# Editing a minibinder against a class I SAM-dependent methyltransferase

The target was a class I SAM-dependent methyltransferase from Bacillota, possibly a single domain of it: MKSKIDITGVSETMLQTLYARAKETNSQNAKIKDDIAVHIVENIDYDFSKADKDSAMSSGVIARTIVLDRMVEQYLNVHTNAVVVNIACGLDTRCYRMKGKYLRWYNLDLPQTMKIREQFSY

The starting design was a 70-residue minibinder: MSSSKLFIFVNPKGPGDDEDDDDGFNLILNREQYELLMRSIDEAMEEVKDDPHKMRFLRRRKRYLRREYG

Modelled complex:
Amino acid sequence: MKSKIDITGVSETMLQTLYARAKETNSQNAKIKDDIAVHIVENIDYDFSKADKDSAMSSGVIARTIVLDRMVEQYLNVHTNAVVVNIACGLDTRCYRMKGKYLRWYNLDLPQTMKIREQFSY
Amino acid sequence: MSSSKLFIFVNPKGPGDDEDDDDGFNLILNREQYELLMRSIDEAMEEVKDDPHKMRFLRRRKRYLRREYG
Repeated sequence: MKSKIDITGVSETMLQTLYARAKETNSQNAKIKDDIAVHIVENIDYDFSKADKDSAMSSGVIARTIVLDRMVEQYLNVHTNAVVVNIACGLDTRCYRMKGKYLRWYNLDLPQTMKIREQFSY
Repeated sequence: MSSSKLFIFVNPKGPGDDEDDDDGFNLILNREQYELLMRSIDEAMEEVKDDPHKMRFLRRRKRYLRREYG
């Protein structure tokens, strides 16, 4: 497999939260849609079986994502043309779900994380 | 053109399903942001009301935020 995304240096926590969003996206009656997360999960060489079995963790990740997506969206609806600085972004994909609602969006993390993000950012 | 509003957002550090871990909504908020977050939690609770795991998570984080900022 030569199209794989290189995840050297990514924490298990970042992968677990990514997987939770991908699993939710593929679920019936999904509360969020994160097609980027689905794409990344399909293109990395990692065993998600442990994350797949942790329903409590997945529920928390998705509940948190729902809340934060709503908060950010409502803020951007009031403050049009805002510039967002997303600190400690991990593999977060909120900027794609908020597309069209901000002037600019900056995602900031440690270099290892940013290198991975470069492989799926567009 | 009017001046752009700057919104600085610090992401939660972990999965957020650890009772002794305050990383679920690891935010440093002004009053407007806090009030918007609390409203967003209430709206999310209504959306996920049939899911006991998500409801438990949201209730814990709402309680935490109220103690921290309330």

All structures and outcomes here came from a predictive model, and none was tested by experiment.

The site centered on a strand and a helix of the target. The binder's strand 1, including F7 and F9, paired with the target's V83 to I87 through backbone hydrogen bonds. The binder's two helices and long loop lay along the target's helix, where nonpolar A63, I66, V67, L68, M71 and V72 were interspersed with R64, R70, Q74 and Y75. The target's loop residue K31 sat to one side.

Each step edited the working design, meaning the best binder so far, and was compared with it.

## Step 1: F7→Y, F9→L and L36→F

With the starting design as the baseline, F7→Y, F9→L and L36→F sharply lowered predicted affinity. The binder's F7 and F9 had lain against target residues including V72, while its L36, in helix 1, met the target's M71, Q74 and Y75. The variant had no reliable pose. An added hydroxyl, a lost ring or extra bulk might each have disturbed this largely nonpolar patch, and none of the edits was kept.

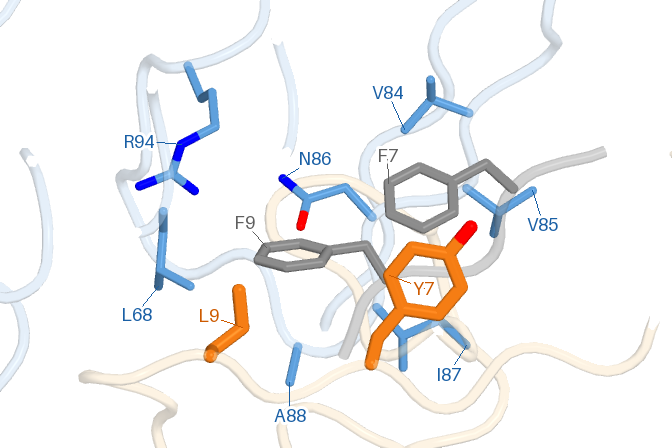
F7→Y and F9→L near the target's L68 and V84 to A88, with the variant laid onto the earlier pose; old side chains are gray, new ones orange and target residues blue. The close-ups each come from a single predicted structure, whose polar contacts are dashed; the text follows the consensus of the predictions, so the two can differ.

## Step 2: N11→Y, H53→F and F57→Y

With N11→Y, H53→F and F57→Y, the binder was predicted to bind far less avidly. Its N11, just past strand 1, had hydrogen-bonded to the target's N86 and I87. In helix 2, H53 had grazed the target's S59, and F57 had rested on its G60, A63 and R64. Tyrosine may have been too large to replace the asparagine, but the model could not place the variant with confidence, leaving the cause open. The edits were dropped.

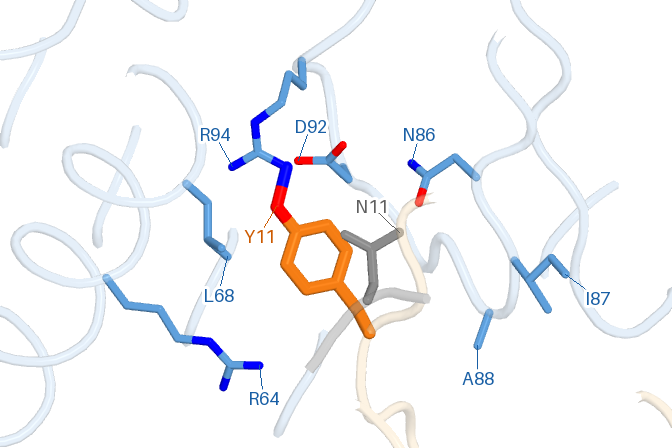
N11→Y beside the target's R64, L68, N86, I87 and A88.

## Step 3: K5→R, K13→I and E47→R

With K5→R, K13→I and E47→R, the modelled binder held the target much less firmly, and no dependable pose emerged. Of the binder's two loop lysines, K5 had touched the target's H79 and V83, while K13 had no lasting contact. Its E47, in helix 1, had formed a salt bridge with the target's R70 and lain against K31. Reversing the charge beside these positive residues was a plausible cause, though it was never tested alone. All three edits were discarded.

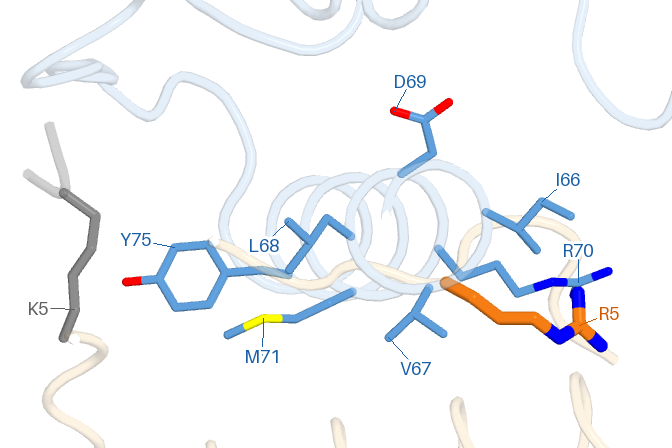
K5→R, with the variant laid onto the earlier pose and the target's I66 to M71 and Y75 drawn.

## Step 4: K54→M

Our model suggested that K54→M enhanced recognition of the target. The binder's lysine, in helix 2, had lain against the target's S59, I62 and A63. Methionine kept those contacts and reached the target's K31, which the binder's E47 stopped packing against. Similarly long and flexible but uncharged, methionine probably suited this partly nonpolar surface and removed a positive charge near K31. The variant became the working design.

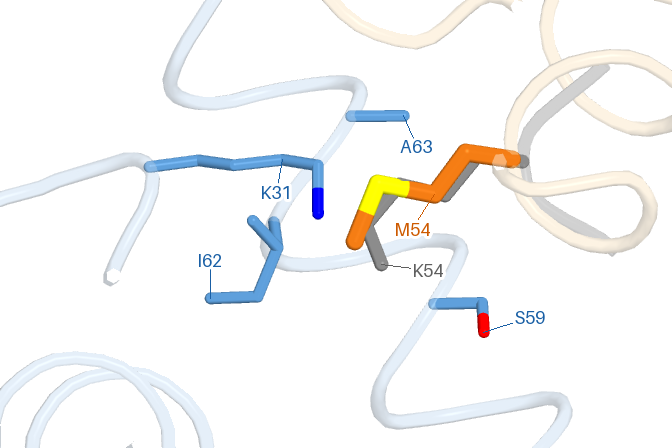
K54→M among the target's K31, S59, I62 and A63.

## Step 5: D17→G and G24→A

D17→G with G24→A appeared inconsequential for predicted binding. In the binder's long loop, position 17 had no persistent contact before or after, and position 24 lost a faint touch on the target's R64. The binder's N11 also gave up contacts with the target's I87 and A88, at no evident cost. The working design stayed as it was.

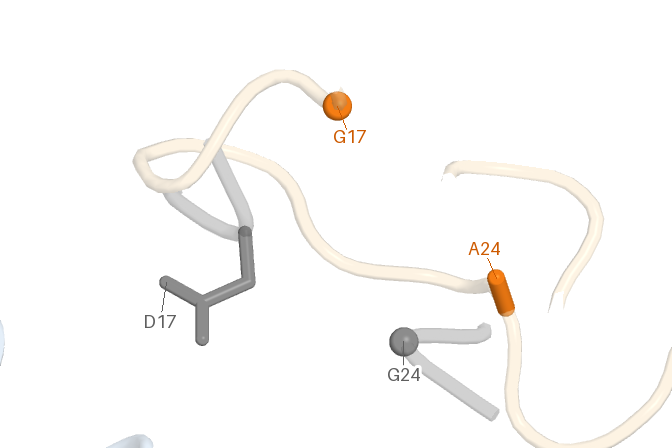
D17→G and G24→A, with the old binder laid onto the new pose and no target residue near enough to draw.

## Step 6: P15→S and H53→D

Against the working design, P15→S and H53→D kept predicted affinity near baseline. The binder's loop proline had rested on the target's T13, whereas serine only brushed T13 and R64. In helix 2, aspartate skimmed the target's S59 as histidine had. Such peripheral contacts seemed to contribute little, and neither edit was retained.

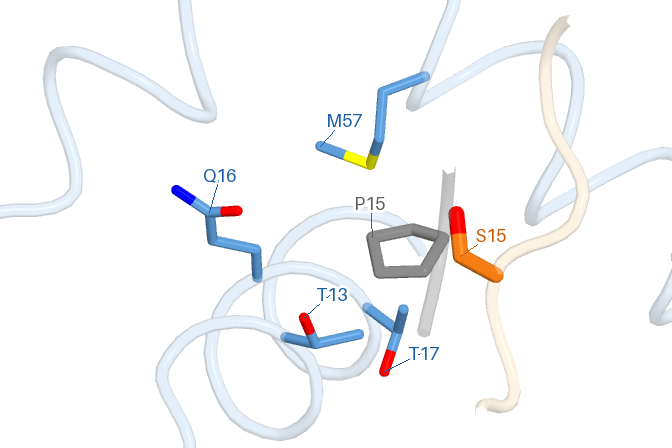
P15→S near the target's T13, Q16, T17 and M57.

## Step 7: F7→E and I41→T

With F7→E and I41→T, the binder was expected to bind less avidly. Its F7 had nestled against the target's M71, V72 and Y75. Glutamate preserved the strand pairing and hydrogen-bonded to Y75, but no longer reached M71 or V72. In helix 1, threonine only grazed the target's V67, which isoleucine had packed against. Both edits put polar groups on nonpolar surface, a cost the new hydrogen bond apparently did not repay. They were set aside.

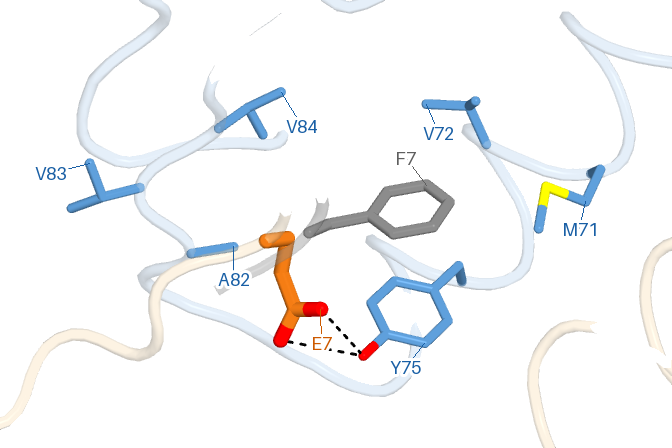
F7→E beside the target's M71, V72, Y75 and V84.

## Step 8: V48→M

With V48→M, the binder held the target less firmly in the prediction. Methionine kept valine's contact with the target's K31 and added I66. Farther along helix 1, however, the binder's Q33 and L36 left the target's M71, and its E43 lost a hydrogen bond to Q74, although its E32 gained contact with Y75. The longer side chain may have shifted the helix, outweighing the local gain. Valine stayed.

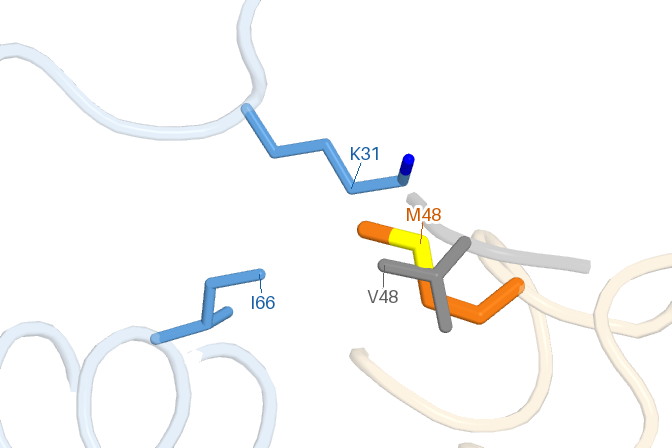
V48→M next to the target's K31 and I66.

## Step 9: I8→A and P12→R

Our model suggested that I8→A and P12→R scarcely affected recognition. The binder's I8, in strand 1, had only brushed the target's V85 and I87, and alanine still brushed V85. In the following loop, arginine grazed the target's A88 where proline had made no consistent contact. Neither position seemed to bear much load, and the edits were not kept.

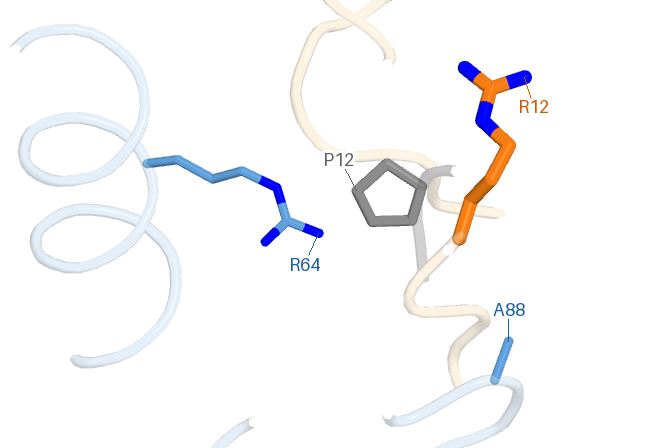
P12→R near the target's R64 and A88.

## Step 10: L27→F and D51→E

L27→F with D51→E appeared to make little difference to computed binding. Both larger loop residues made fuller contact, phenylalanine with the target's L68 and M71, and glutamate with its K31. Meanwhile the binder's N11 traded interactions with the target's N86, I87 and A88 for C89. Gains and losses may have cancelled, and the working design was unchanged.

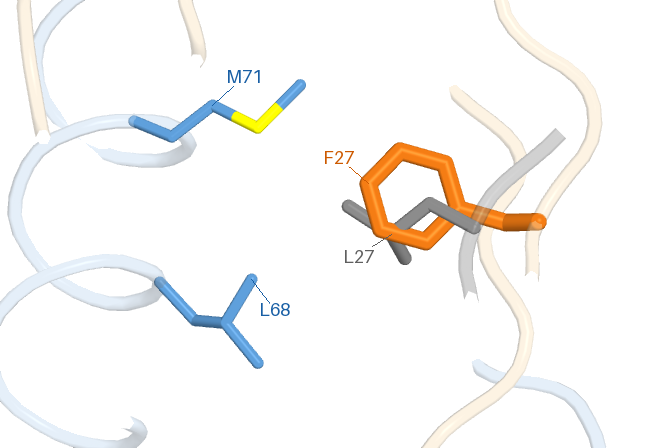
L27→F against the target's L68 and M71.

## Step 11: G24→A

With the working design as the baseline, G24→A alone left predicted affinity about level. Alanine touched the target's R64 as lightly as glycine had, so its methyl group seemingly found nothing to fill. The binder's N11 again lost hydrogen bonds without an apparent penalty. The edit was not adopted at this step.

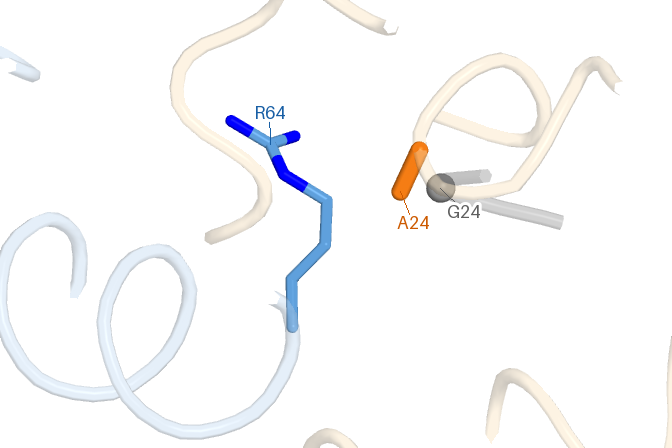
G24→A beside the target's R64.

## Step 12: E43→Q

With E43→Q, the binder was predicted to bind much as before. Its glutamate, in helix 1, had formed a salt bridge with the target's R70 and a hydrogen bond with Q74. Glutamine lost the bridge but kept both the packing on R70 and the bond to Q74, suggesting that the charge was dispensable here. Glutamate remained.

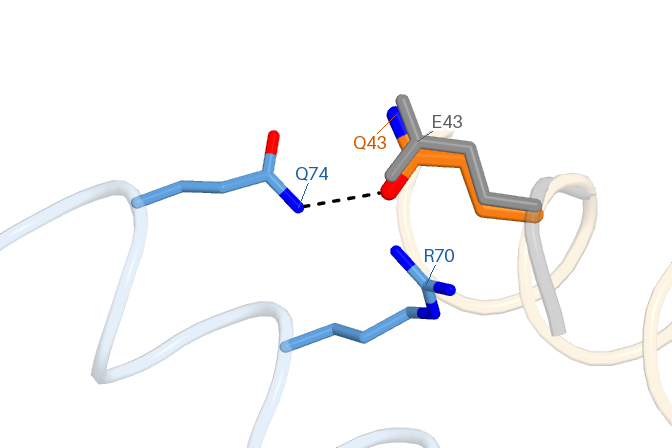
E43→Q with the target's R70 and Q74.

## Step 13: D17→G

With D17→G alone, the modelled binder held the target about as firmly. Aspartate had made no lasting contact from the loop, and glycine merely skimmed the target's A56. Removing this side chain seemed to matter little, and the working design stood.

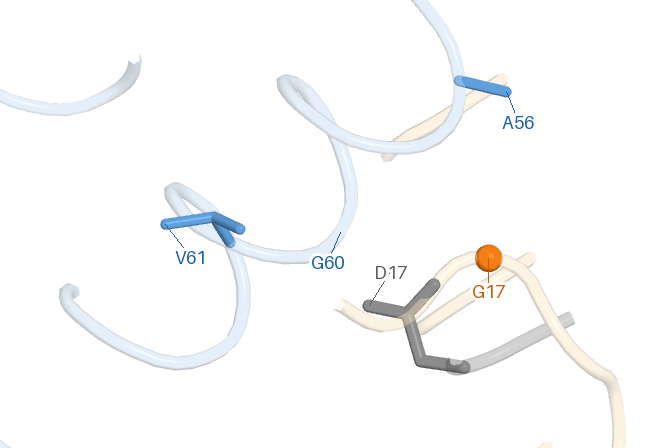
D17→G near the target's A56, G60 and V61.

## Step 14: D17→G, A44→F and E68→K

Our model suggested that D17→G, A44→F and E68→K together enhanced recognition. The binder's A44, in helix 1, had hardly reached the target's I66, V67 and R70. Phenylalanine settled against the target's K31, A63, I66 and V67, apparently covering nonpolar surface that alanine left open. Binder positions 17 and 68, the latter in helix 2, had no steady contact in either form.

D17→G had been neutral alone, and the new packing made A44→F the likeliest contributor, but no variant separated it from E68→K. All three edits entered the working design.

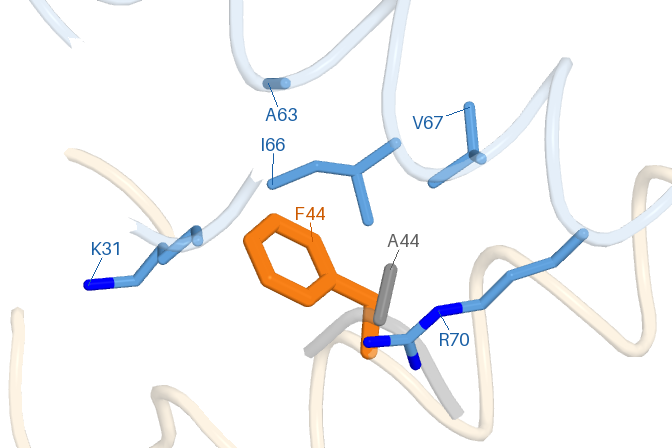
A44→F among the target's K31, A63, I66, V67 and R70.

## Step 15: F9→I and M54→K

F9→I with M54→K appeared highly detrimental to predicted binding, and the variant could not be placed reliably. The binder's F9 had packed against the target's L68 and M71, and its M54 against A63. Restoring lysine reversed the edit of step 4, but the starting design had docked with that lysine. Losing the ring at position 9, as in step 1, was therefore a suspect, though never isolated. Neither edit was kept.

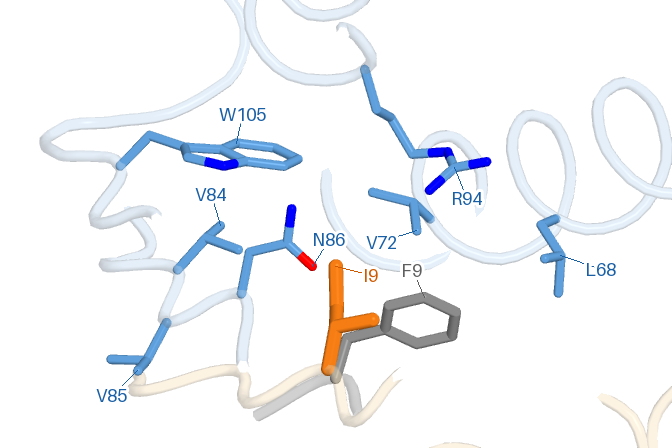
F9→I near the target's L68, V72 and V84 to N86.

## Step 16: D23→S and G24→A

Relative to the working design, D23→S and G24→A raised predicted affinity. Serine lost aspartate's slight contact with the target's R64, while binder position 24 kept a backbone hydrogen bond to it. The binder's M54 regained contact with the target's S59. These small changes did not explain the gain. Alanine may have steadied the loop, but it had been neutral in an earlier design, so any such benefit probably depended on the other edits. Both were carried forward.

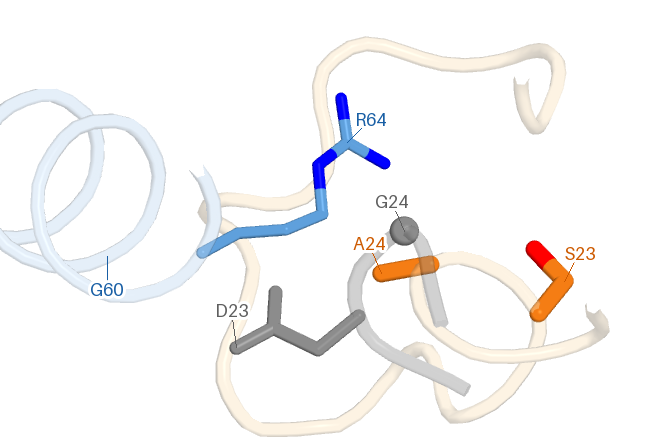
D23→S and G24→A near the target's G60 and R64.

## Step 17: L6→F, R39→V and E43→M

With L6→F, R39→V and E43→M, the binder was expected to bind much less avidly, and its pose became uncertain. Its L6, in strand 1, had rested on the target's V83. In helix 1, R39 had brushed the target's Q74 and E43 had hydrogen-bonded to it. Unlike the glutamine of step 12, methionine was ill suited to that bond, but crowding at position 6 or valine's poor fit to helices could also have mattered. The edits were dropped.

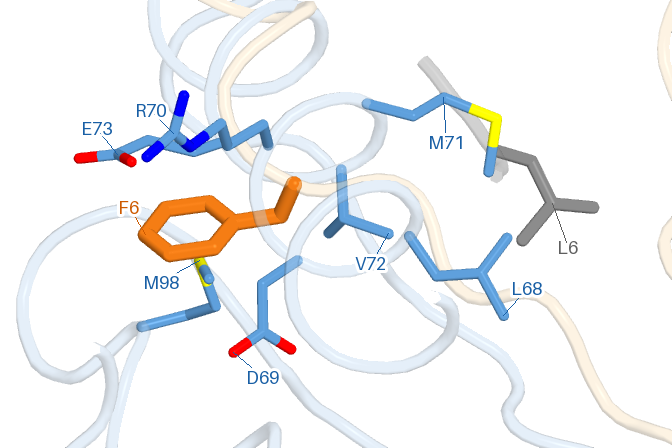
L6→F, with the variant laid onto the earlier pose and the target's L68 to E73 and M98 drawn.

## Step 18: F25→W

With F25→W, the binder held the target more firmly in the model. Tryptophan lay in the long loop against the target's R64 and V67, as phenylalanine had. Its broader ring may have covered them better, and such rings pair well with arginine. Elsewhere the binder's E47 gained a salt bridge to the target's K31, while contacts with the target's M57, A63 and L68 thinned. The edit was kept.

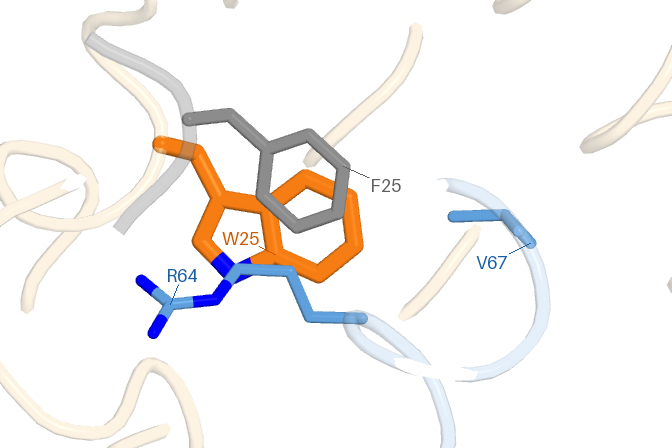
F25→W against the target's R64 and V67.

## The final design

The best design overall carried D17→G, D23→S, G24→A, F25→W, A44→F, K54→M and E68→K. It had a confidently modelled interface and was predicted to bind far better than the start.

Its sequence was: MSSSKLFIFVNPKGPGGDEDDDSAWNLILNREQYELLMRSIDEFMEEVKDDPHMMRFLRRRKRYLRRKYG

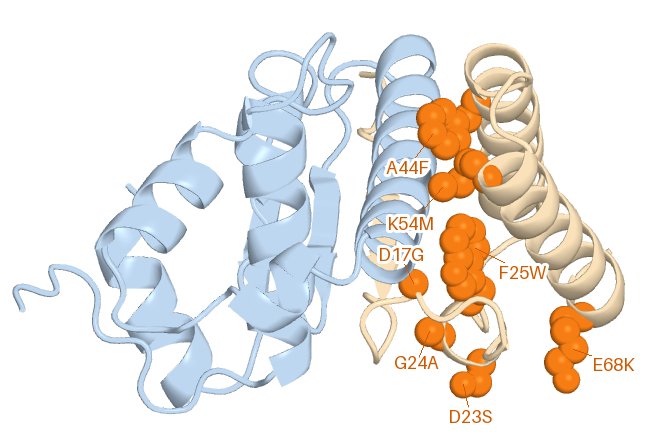
The final complex, with the target pale blue, the binder pale orange and the side chains that differ from the start as orange spheres.

## What the predictions favored

The predictions favored a binder strand paired with the target's V83 to I87, with phenylalanines at binder positions 7 and 9 covering the target's L68, M71, V72 and Y75. Along the target's helix, they favored tryptophan at binder position 25 against R64 and V67, and uncharged methionine at 54 against S59 and A63. The best designs also had nonpolar residues at 36, 37 and 41, and phenylalanine at 44 over the target's A63, I66 and V67.

At the polar edge, glutamate at binder position 47 complemented the target's K31 and R70, while either glutamate or glutamine at 43 could hydrogen-bond to Q74. Lightly engaged positions such as 8, 12, 15 and 17 tolerated the edits tried.

The predictions argued against lengthening V48 to methionine and against making positions 7 and 41 polar together. Replacing F9 or reversing the charge at 47 also looked risky, although both were tried only alongside other edits.